# Editing a minibinder against dTTP/UTP pyrophosphatase

The starting design is an 83-residue helical minibinder. Its second and third helices lie against a helix and a neighboring loop of the target, a dTTP/UTP pyrophosphatase from Gammaproteobacteria.

Target sequence: MFHDAHEFPPVCLASGSPRRRELLAQLGVLFEVHPVTLDETPVAGEAPLAYVKRLACQKARIGHAMFEGRFPVVIGADTAVIHKKRIFGKPKNQQEAYEMLAALSGEVHETYSAIAVTGRAGLQVAVSKTKVKFRVLRDEEIQRYWQTGEPQDKAGAYAIQGFAASFIQDIQGSYSGVMGLPLYETSRLLNVQGVPLWNQETAC

Starting design: QFDKAYYERRFRKKFYEDYREIRAENPGASEEELLQKLAERFAKYIEAYLANQGDEEDDPEFENFLFNLMALFVRELRAELDQ

Here is the predicted structure of the unmutated complex.
């Protein structure tokens, strides 16, 4: 459902992720980036799905409270790499990145991306789950990959759209969800809030 | 059905208690930094409160009301700080 773009205020993207900014721009949404920070520590015993949904919702609700006067619609998002019930966060150092990639090597893992959108319809939430299959990675190539800098700021120590594309044999689900913003789910939730899509003059 | 005036008074009291604590914990922080930390702490309080209501209290209207109170309180506090 399309809405008249020139009469709708910009959306607030409550995320500092450059990938999410690029993806949201791909939908032709008028938006501004206003990152929200919060404690991303998992709650004891929290299931990975509950974790990503909680963080996405908190980011959206905090952004709503901070910016509601300027931005009636706020987007929060969170992404986790999940393998054998373990959440793989951003690596703290080279050793941790090696351990993550070695664990994912030759395996199928999942990426959960949650999207939460506040607006006149209240908070709306969706989750995208994608299975990602890695080929077997050699130890020396994992070490070389770290030296590129690409893994240093990424959940699971990899970026599907970068050099790590050569690790990935197959995905089942959403490519944009693996990147950090599931575009199908995002478009549906924005439509519920009345946000126009496909604006041809959008700025990044 | 809930008493909006009661909840506004109750949650306003908690909001300003949280503000005083955050201000004391963060000397030298900017107005925006304080409001960000406050919104995070207060959002956690609202979520914990809603979780303790049980399944018969899962009311989207009530949930939205509480989070709209947070937005109201942030707006009011920001206006006070800008004076």
């Amino acid at each position: 459902m399309f809405h008249d773009a020139h009469e709708f205020p910009p959306v607030c993207l409550a995320s500092g992720s450059p990938r999410r900014r690029e993806l949201l721009a791909q939908l032709g949404v008028l938006f501004e980036v206003h990152p929200v920070t919060l404690d991303e520590t998992p709650v004891a015993g929290e299931a990975p799905l509950a974790y990503v949904k909680r963080l996405a919702c908190q980011k959206a609700r905090i952004g709503h409270a901070m910016f509601e006067g300027r931005f009636p619609v706020v987007i929060g998002a969170d992404t986790a790499v999940i393998h054998k019930k373990r959440i793989f966060g951003k690596p703290k150092n080279q050793q941790e990145a090696y351990e993550m990639l070695a664990a994912l090597s030759g395996e199928v893992h999942e990426t959960y991306s949650a999207i939460a959108v506040t607006g006149r319809a209240g908070l709306q939430v969706a989750v995208s789950k994608t299975k990602v299959k890695f080929r077997v990675l050699r130890d020396e190539e994992i070490q070389r990959y770290w030296q590129t800098g690409e893994p240093q700021d990424k959940a699971g120590a990899y970026a599907i759209q970068g050099f790590a594309a050569s690790f990935i044999q197959d995905i089942q689900g959403s490519y944009s969800g693996v990147m950090g913003l599931p575009l199908y789910e995002t478009s549906r939730l924005l439509n519920v809030q009345g946000v126009p899509l496909w604006n041809q003059e959008t700025a990044c | 059905q809930f008493d909006k005036a009661y909840y506004e008074r109750r949650f306003r009291k908690k909001f300003y208690e949280d503000y005083r604590e955050i201000r004391a914990e963060n000397p030298g922080a900017s107005e925006e930094e304080l409001l960000q930390k406050l919104a995070e702490r207060f959002a956690k309080y609202i979520e914990a409160y809603l979780a303790n209501q049980g399944d018969e209290e899962d009311d989207p209207e009530f949930e939205n009301f509480l989070f709209n109170l947070m937005a109201l309180f942030v707006r009011e506090l920001r206006a006070e700080l800008d004076q």

Binder helix 2 meets the target loop around T37 to D39 and the target helix at Q58, I62 and M66. Binder helix 3 runs past the target's R61, H64, A65 and E68. All structures and effects on binding here are computed, so they are plausible estimates rather than measurements. Each step edits the best design so far, called the parent.

## Step 1: E40Y and K44L

Problem: Binder E40 rests against target L38 and I62 and hydrogen-bonds to the D39 backbone, while binder K44 grazes target D39 and Q58. What do E40Y and K44L do together?

Solution: The pair comes out ahead in the prediction and is kept. Y40 retains the glutamate's contacts and also packs against target D39, L44 only brushes target Q58, and binder Q36 gains contact with target M66. Broader loop coverage or removal of the lysine may help, but their effects are not separated.

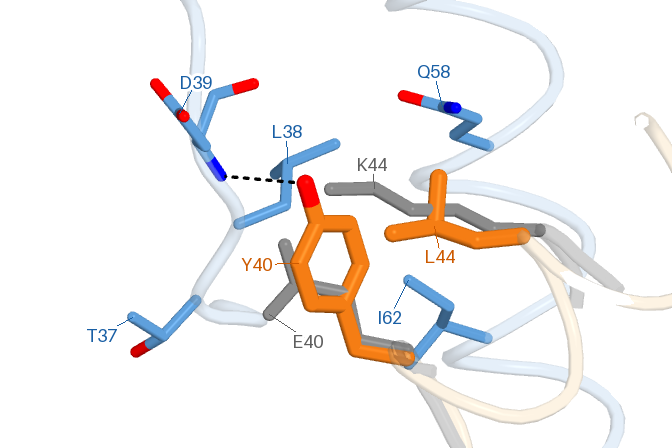
E40Y and K44L near target L38, D39, Q58 and I62, with old side chains gray, new ones orange and target residues blue. Only one of the repeated predictions is pictured each time, with dashes for its possible hydrogen bonds; the text counts only contacts that most of the models share.

## Step 2: A43V

Problem: Binder A43, on helix 2, only just reaches target I62. How does A43V fare?

Solution: The modelled interface improves, and this design becomes the parent. V43 packs against target Q58 and R61, although binder A71 loses contact with target A65. The branched side chain probably fills space that alanine leaves open beside the target helix.

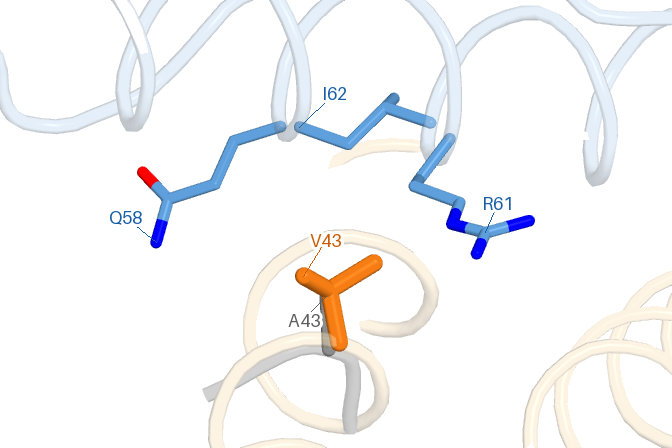
A43V with target Q58, R61 and I62.

## Step 3: E63D

Problem: Binder E63, on helix 3, forms a salt bridge with target R61. What follows from E63D, which shortens the acid?

Solution: The prediction is about level, so the parent stays. D63 hardly reaches R61, suggesting that this salt bridge contributes little.

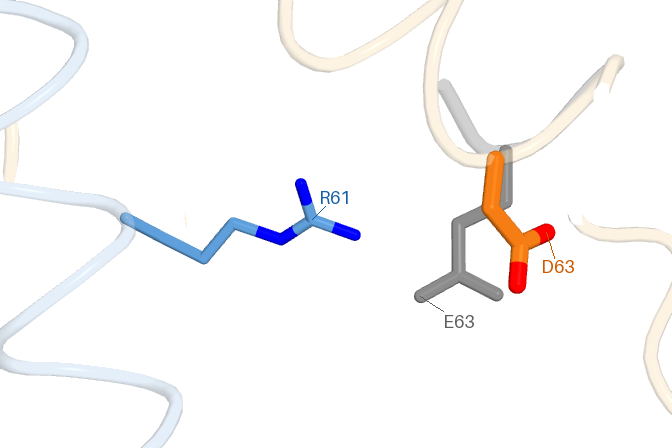
E63D beside target R61.

## Step 4: Q36N and M70L

Problem: Binder Q36 hydrogen-bonds to the backbone of target P35 and T37 and leans on M66. Binder M70 covers target A65. What is the effect of Q36N with M70L?

Solution: The variant is predicted to bind better, and both edits carry forward. N36 hydrogen-bonds to the backbone and side chain of target T37 and packs against V36, T37 and M66, while L70 still covers target A65. Binder Y40 gains hydrogen bonding to the target D39 backbone, and binder L35 and A39 ease away from M66. The shorter amide may suit the loop, though L70 could share the credit.

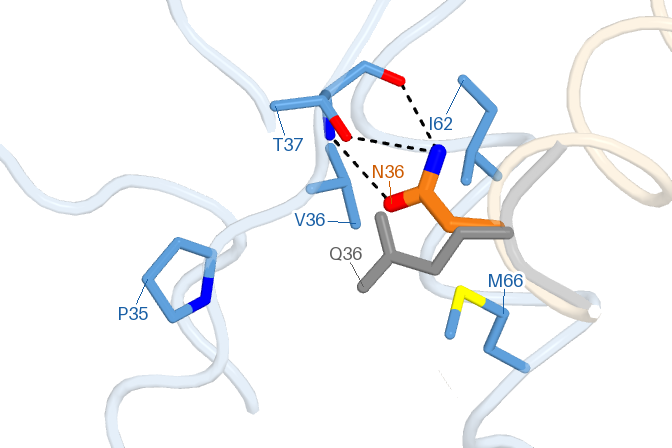
Q36N with target P35, V36, T37 and M66.

## Step 5: F67R

Problem: Binder F67, on helix 3, lies against target R61. What happens with F67R?

Solution: The calculation strongly disfavors it, and it is dropped. R67 contacts target H64 instead, and binder N68 loses its hydrogen bond to that histidine. A new salt bridge from binder E47 to target R61 and packing of binder A71 against target E68 do not compensate. A ring likely suits the flat, charged face of R61, which another arginine would repel.

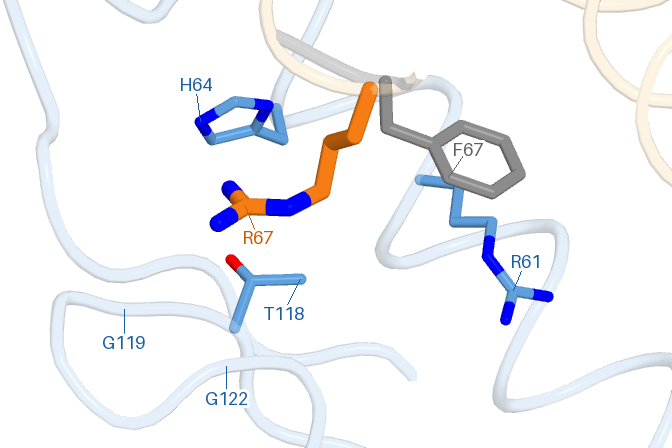
F67R with target R61 and H64.

## Step 6: L35V and F67H

Problem: Binder L35 skims target M66, and binder F67 rests on target R61. How do L35V and F67H compare with the parent?

Solution: They come out roughly even and are not kept. V35 packs against M66, while H67 both packs against and hydrogen-bonds to R61. Histidine's ring appears able to stand in for phenylalanine's.

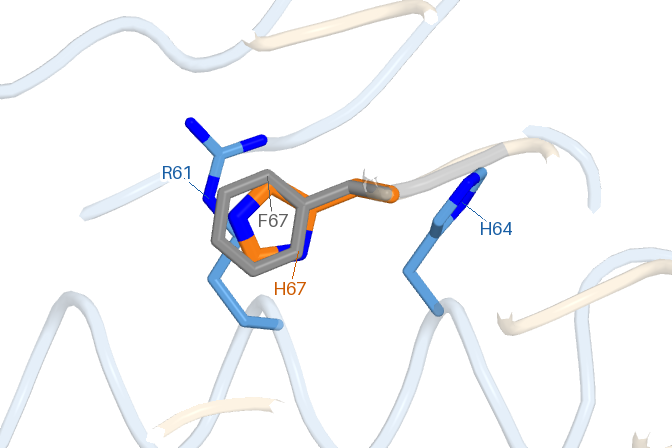
F67H beside target R61 and H64.

## Step 7: R78K

Problem: Binder R78, late in helix 3, hydrogen-bonds to the backbone of target M66. Does R78K matter?

Solution: Predicted binding is essentially unchanged, and arginine stays. K78 makes only glancing contact with M66, so the hydrogen bond seems dispensable.

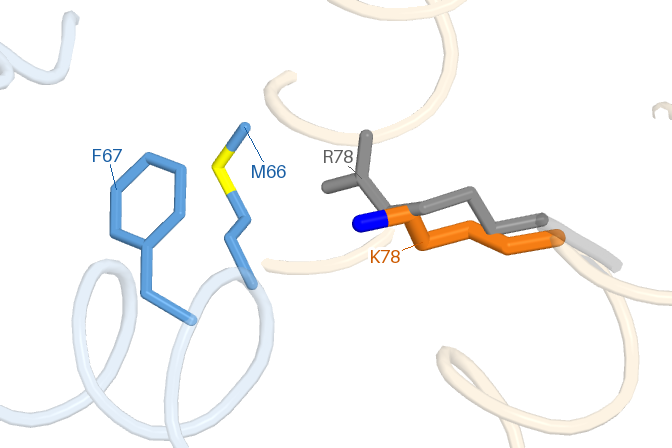
R78K near target M66 and F67.

## Step 8: Y40W

Problem: Binder Y40 covers target L38, D39 and I62 and hydrogen-bonds to the D39 backbone. What does the larger ring of Y40W do?

Solution: The calculation has no clear preference, so tyrosine remains. W40 covers the same residues without the hydrogen bond. Either its extra surface offsets the loss or the bond matters little.

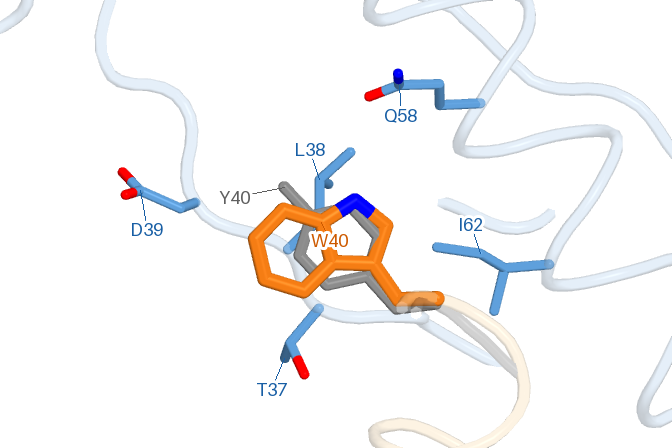
Y40W with target L38, D39 and I62.

## Step 9: A39W and F67Y

Problem: Binder A39, on helix 2, lightly contacts target I62, A65 and M66, and binder F67 meets target R61. What comes of A39W with F67Y?

Solution: The pair falls far behind in the prediction and is discarded. The binder cannot be placed reliably, so there are no new contacts to interpret. Tryptophan may be too bulky so near the target helix, but the tyrosine could also contribute.

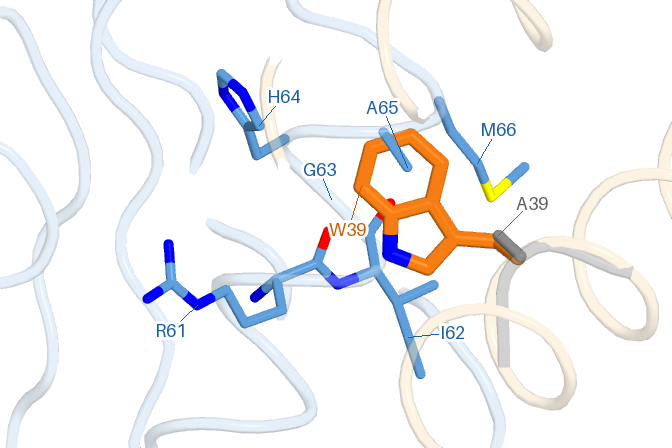
A39W, with the variant overlaid on the parent's pose, near target I62, A65 and M66.

## Step 10: E32R

Problem: Binder E32, on helix 2, sits at the fringe of target M66 and F67. How does the charge reversal E32R turn out?

Solution: It is predicted to bind about as well, and the parent stands. R32 hydrogen-bonds to the target P35 backbone and lies against target F67. These added contacts bring no evident gain, perhaps because ordering a flexible side chain has a cost.

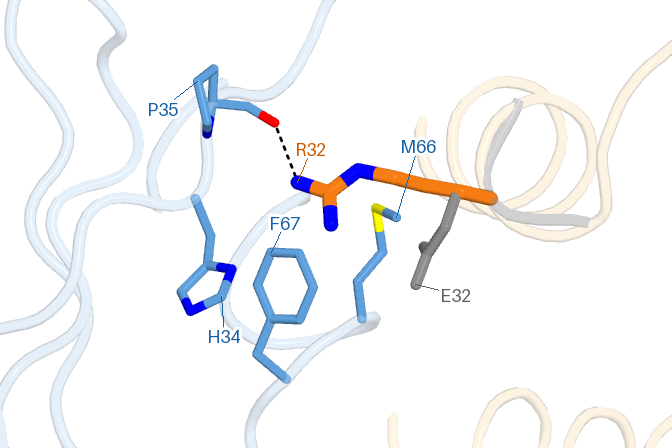
E32R with target H34, P35, M66 and F67.

## Step 11: A39Y

Problem: Binder A39 is just within reach of target I62, A65 and M66. What does A39Y do alone?

Solution: The modelled interface deteriorates sharply, so alanine stays. Y39 packs against I62 and M66, but binder N36 loses its hydrogen bonds to target T37 and its contact with M66. Binder R75 gains packing, and R78 a salt bridge, with target E68. The ring probably wedges helix 2 away from the target loop.

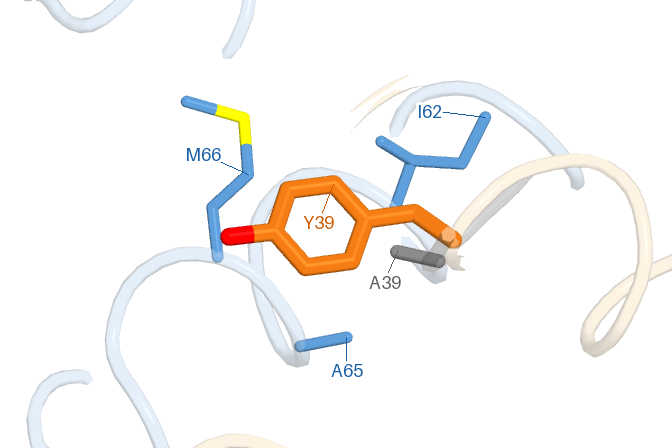
A39Y among target I62, A65 and M66.

## Step 12: F11M and F67H

Problem: Binder F11, on helix 1, has no lasting contact with the target, whereas binder F67 touches target R61. What results from F11M with F67H?

Solution: The prediction hardly moves, and neither edit is adopted. M11 also stays off the interface. H67 again packs against and hydrogen-bonds to R61, and binder E63 adds packing there. This supports histidine as a workable substitute.

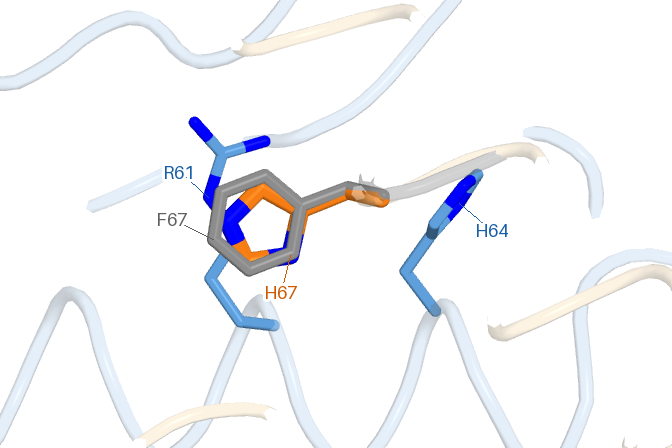
F67H with target R61 and H64.

## Step 13: Y40E and L44Q

Problem: Binder Y40 spans target L38, D39 and I62, bonding to the D39 backbone, and binder L44 brushes target Q58. How do Y40E and L44Q fare?

Solution: They roughly tie with the parent in the calculation and are set aside. E40 keeps the backbone bond and the packing against L38 and I62. Q44 grazes Q58, against which binder E47 no longer packs. Since glutamate returns without clear cost, the gain in step 1 may owe something to removing K44, though no edit isolates this.

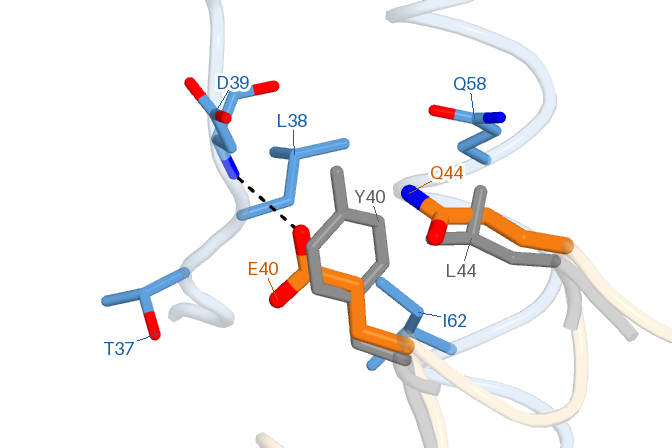
Y40E and L44Q near target L38, D39, Q58 and I62.

## Step 14: R78I

Problem: Binder R78 donates a hydrogen bond to the target M66 backbone. What if R78I makes the position nonpolar?

Solution: Predicted binding holds steady, and the parent is retained. I78 makes no persistent target contact, which again suggests that this position contributes little.

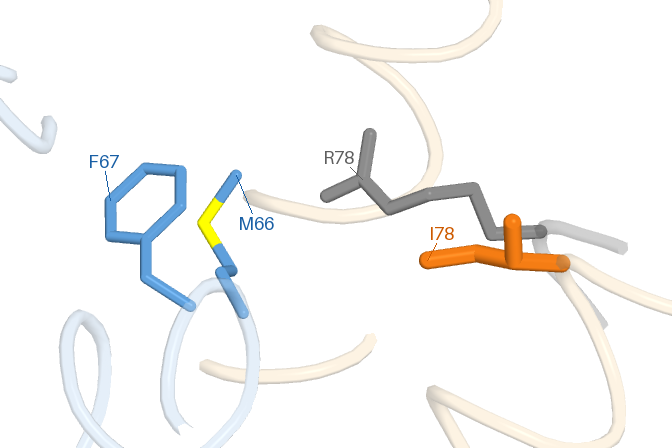
R78I near target M66 and F67.

## Step 15: A39I and F67D

Problem: Binder A39 faintly touches target I62, A65 and M66, while binder F67 lies on target R61. What do A39I and F67D do?

Solution: The variant is predicted to bind much worse and is dropped. I39 presses against I62, A65 and M66, and D67 packs against R61 and forms a salt bridge with it. Binder A71, R75 and R78 gain packing with target E68, but binder N36 loses its T37 hydrogen bonds and M66 contact on the target. The resemblance to step 11 points to crowding at position 39, although losing the ring at 67 may also hurt.

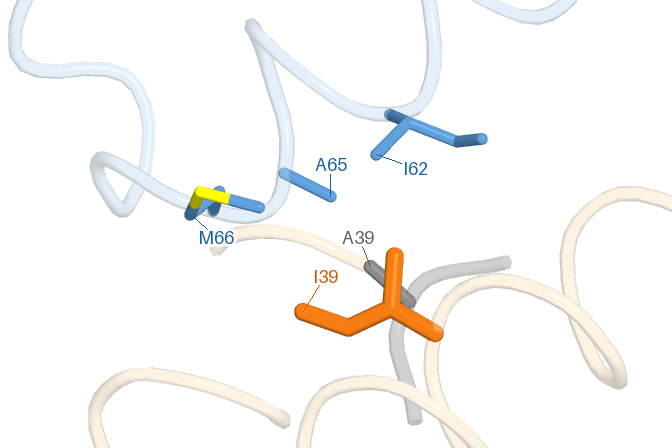
A39I among target I62, A65 and M66.

## Step 16: R75Y

Problem: Binder R75, on helix 3, forms a salt bridge with target E68. How does R75Y compare?

Solution: The calculation neither favors nor disfavors it, and arginine remains. Y75 has no stable contact with the target. The salt bridge probably adds little, as is common where water competes for the charges.

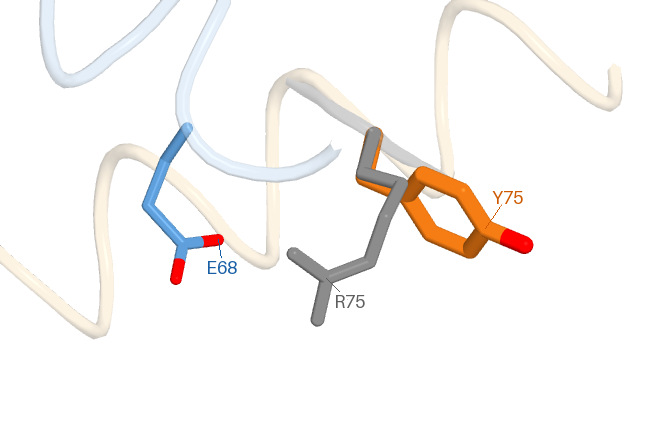
R75Y beside target E68.

## Step 17: E47Q and F67H

Problem: Binder E47, on helix 2, packs against and hydrogen-bonds to target Q58, and binder F67 contacts target R61. What follows from E47Q with F67H?

Solution: The pair comes out level in the prediction, leaving the parent in place. Q47 keeps the hydrogen bond, H67 packs against and bonds to R61, and binder E63 gains packing there. Position 47 apparently does not need a charge.

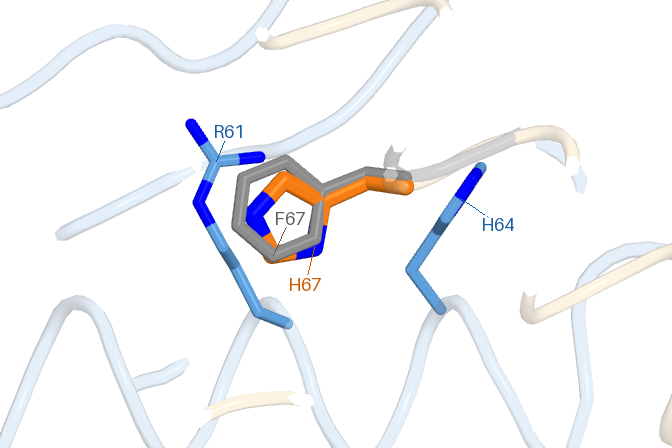
F67H near target R61 and H64.

## The resulting design

The best design is the one from step 4, carrying Q36N, E40Y, A43V, K44L and M70L. It is predicted to bind far better than the start, with a confidently modelled interface.

Final sequence: QFDKAYYERRFRKKFYEDYREIRAENPGASEEELLNKLAYRFVLYIEAYLANQGDEEDDPEFENFLFNLLALFVRELRAELDQ

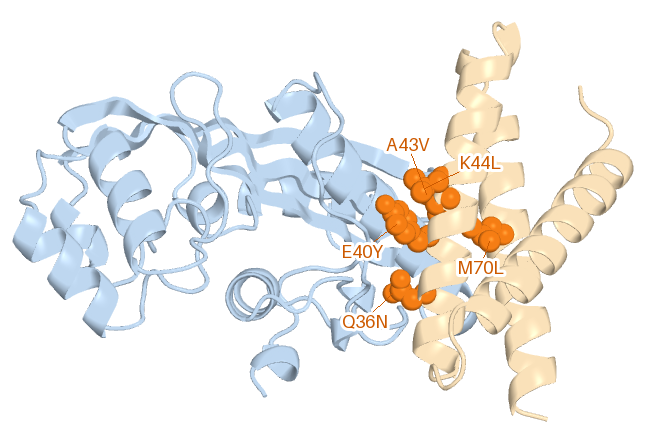
The final complex, with the target pale blue, the binder pale orange and side chains that differ from the start as orange spheres.

## What this target wants

On binder helix 2, the predictions favor a close fit. Valine at 43, against the target helix near R61 and I62, is the only gain traced to a single edit. Asparagine at 36, bonded to target T37, and tyrosine at 40, covering target L38, D39 and I62, each belong to a favored pair. Position 40 also accepts tryptophan, or glutamate alongside Q44, and an uncharged residue may be preferable at 44. Glutamate or glutamine at 47 can hydrogen-bond to target Q58.

On helix 3, the predictions favor a phenylalanine or histidine ring at 67 against target R61. The best design also bonds binder N68 to target H64 and surrounds target A65 with the binder's nonpolar L70, A71 and V74. The polar contacts of binder positions 63, 75 and 78 can each be lost at little predicted cost.

The things to avoid are arginine at binder position 67 and bulk at binder position 39, where every variant with a residue larger than alanine falls far behind in the prediction. Extra contact there appears to cost the binder its hydrogen bonds to target T37.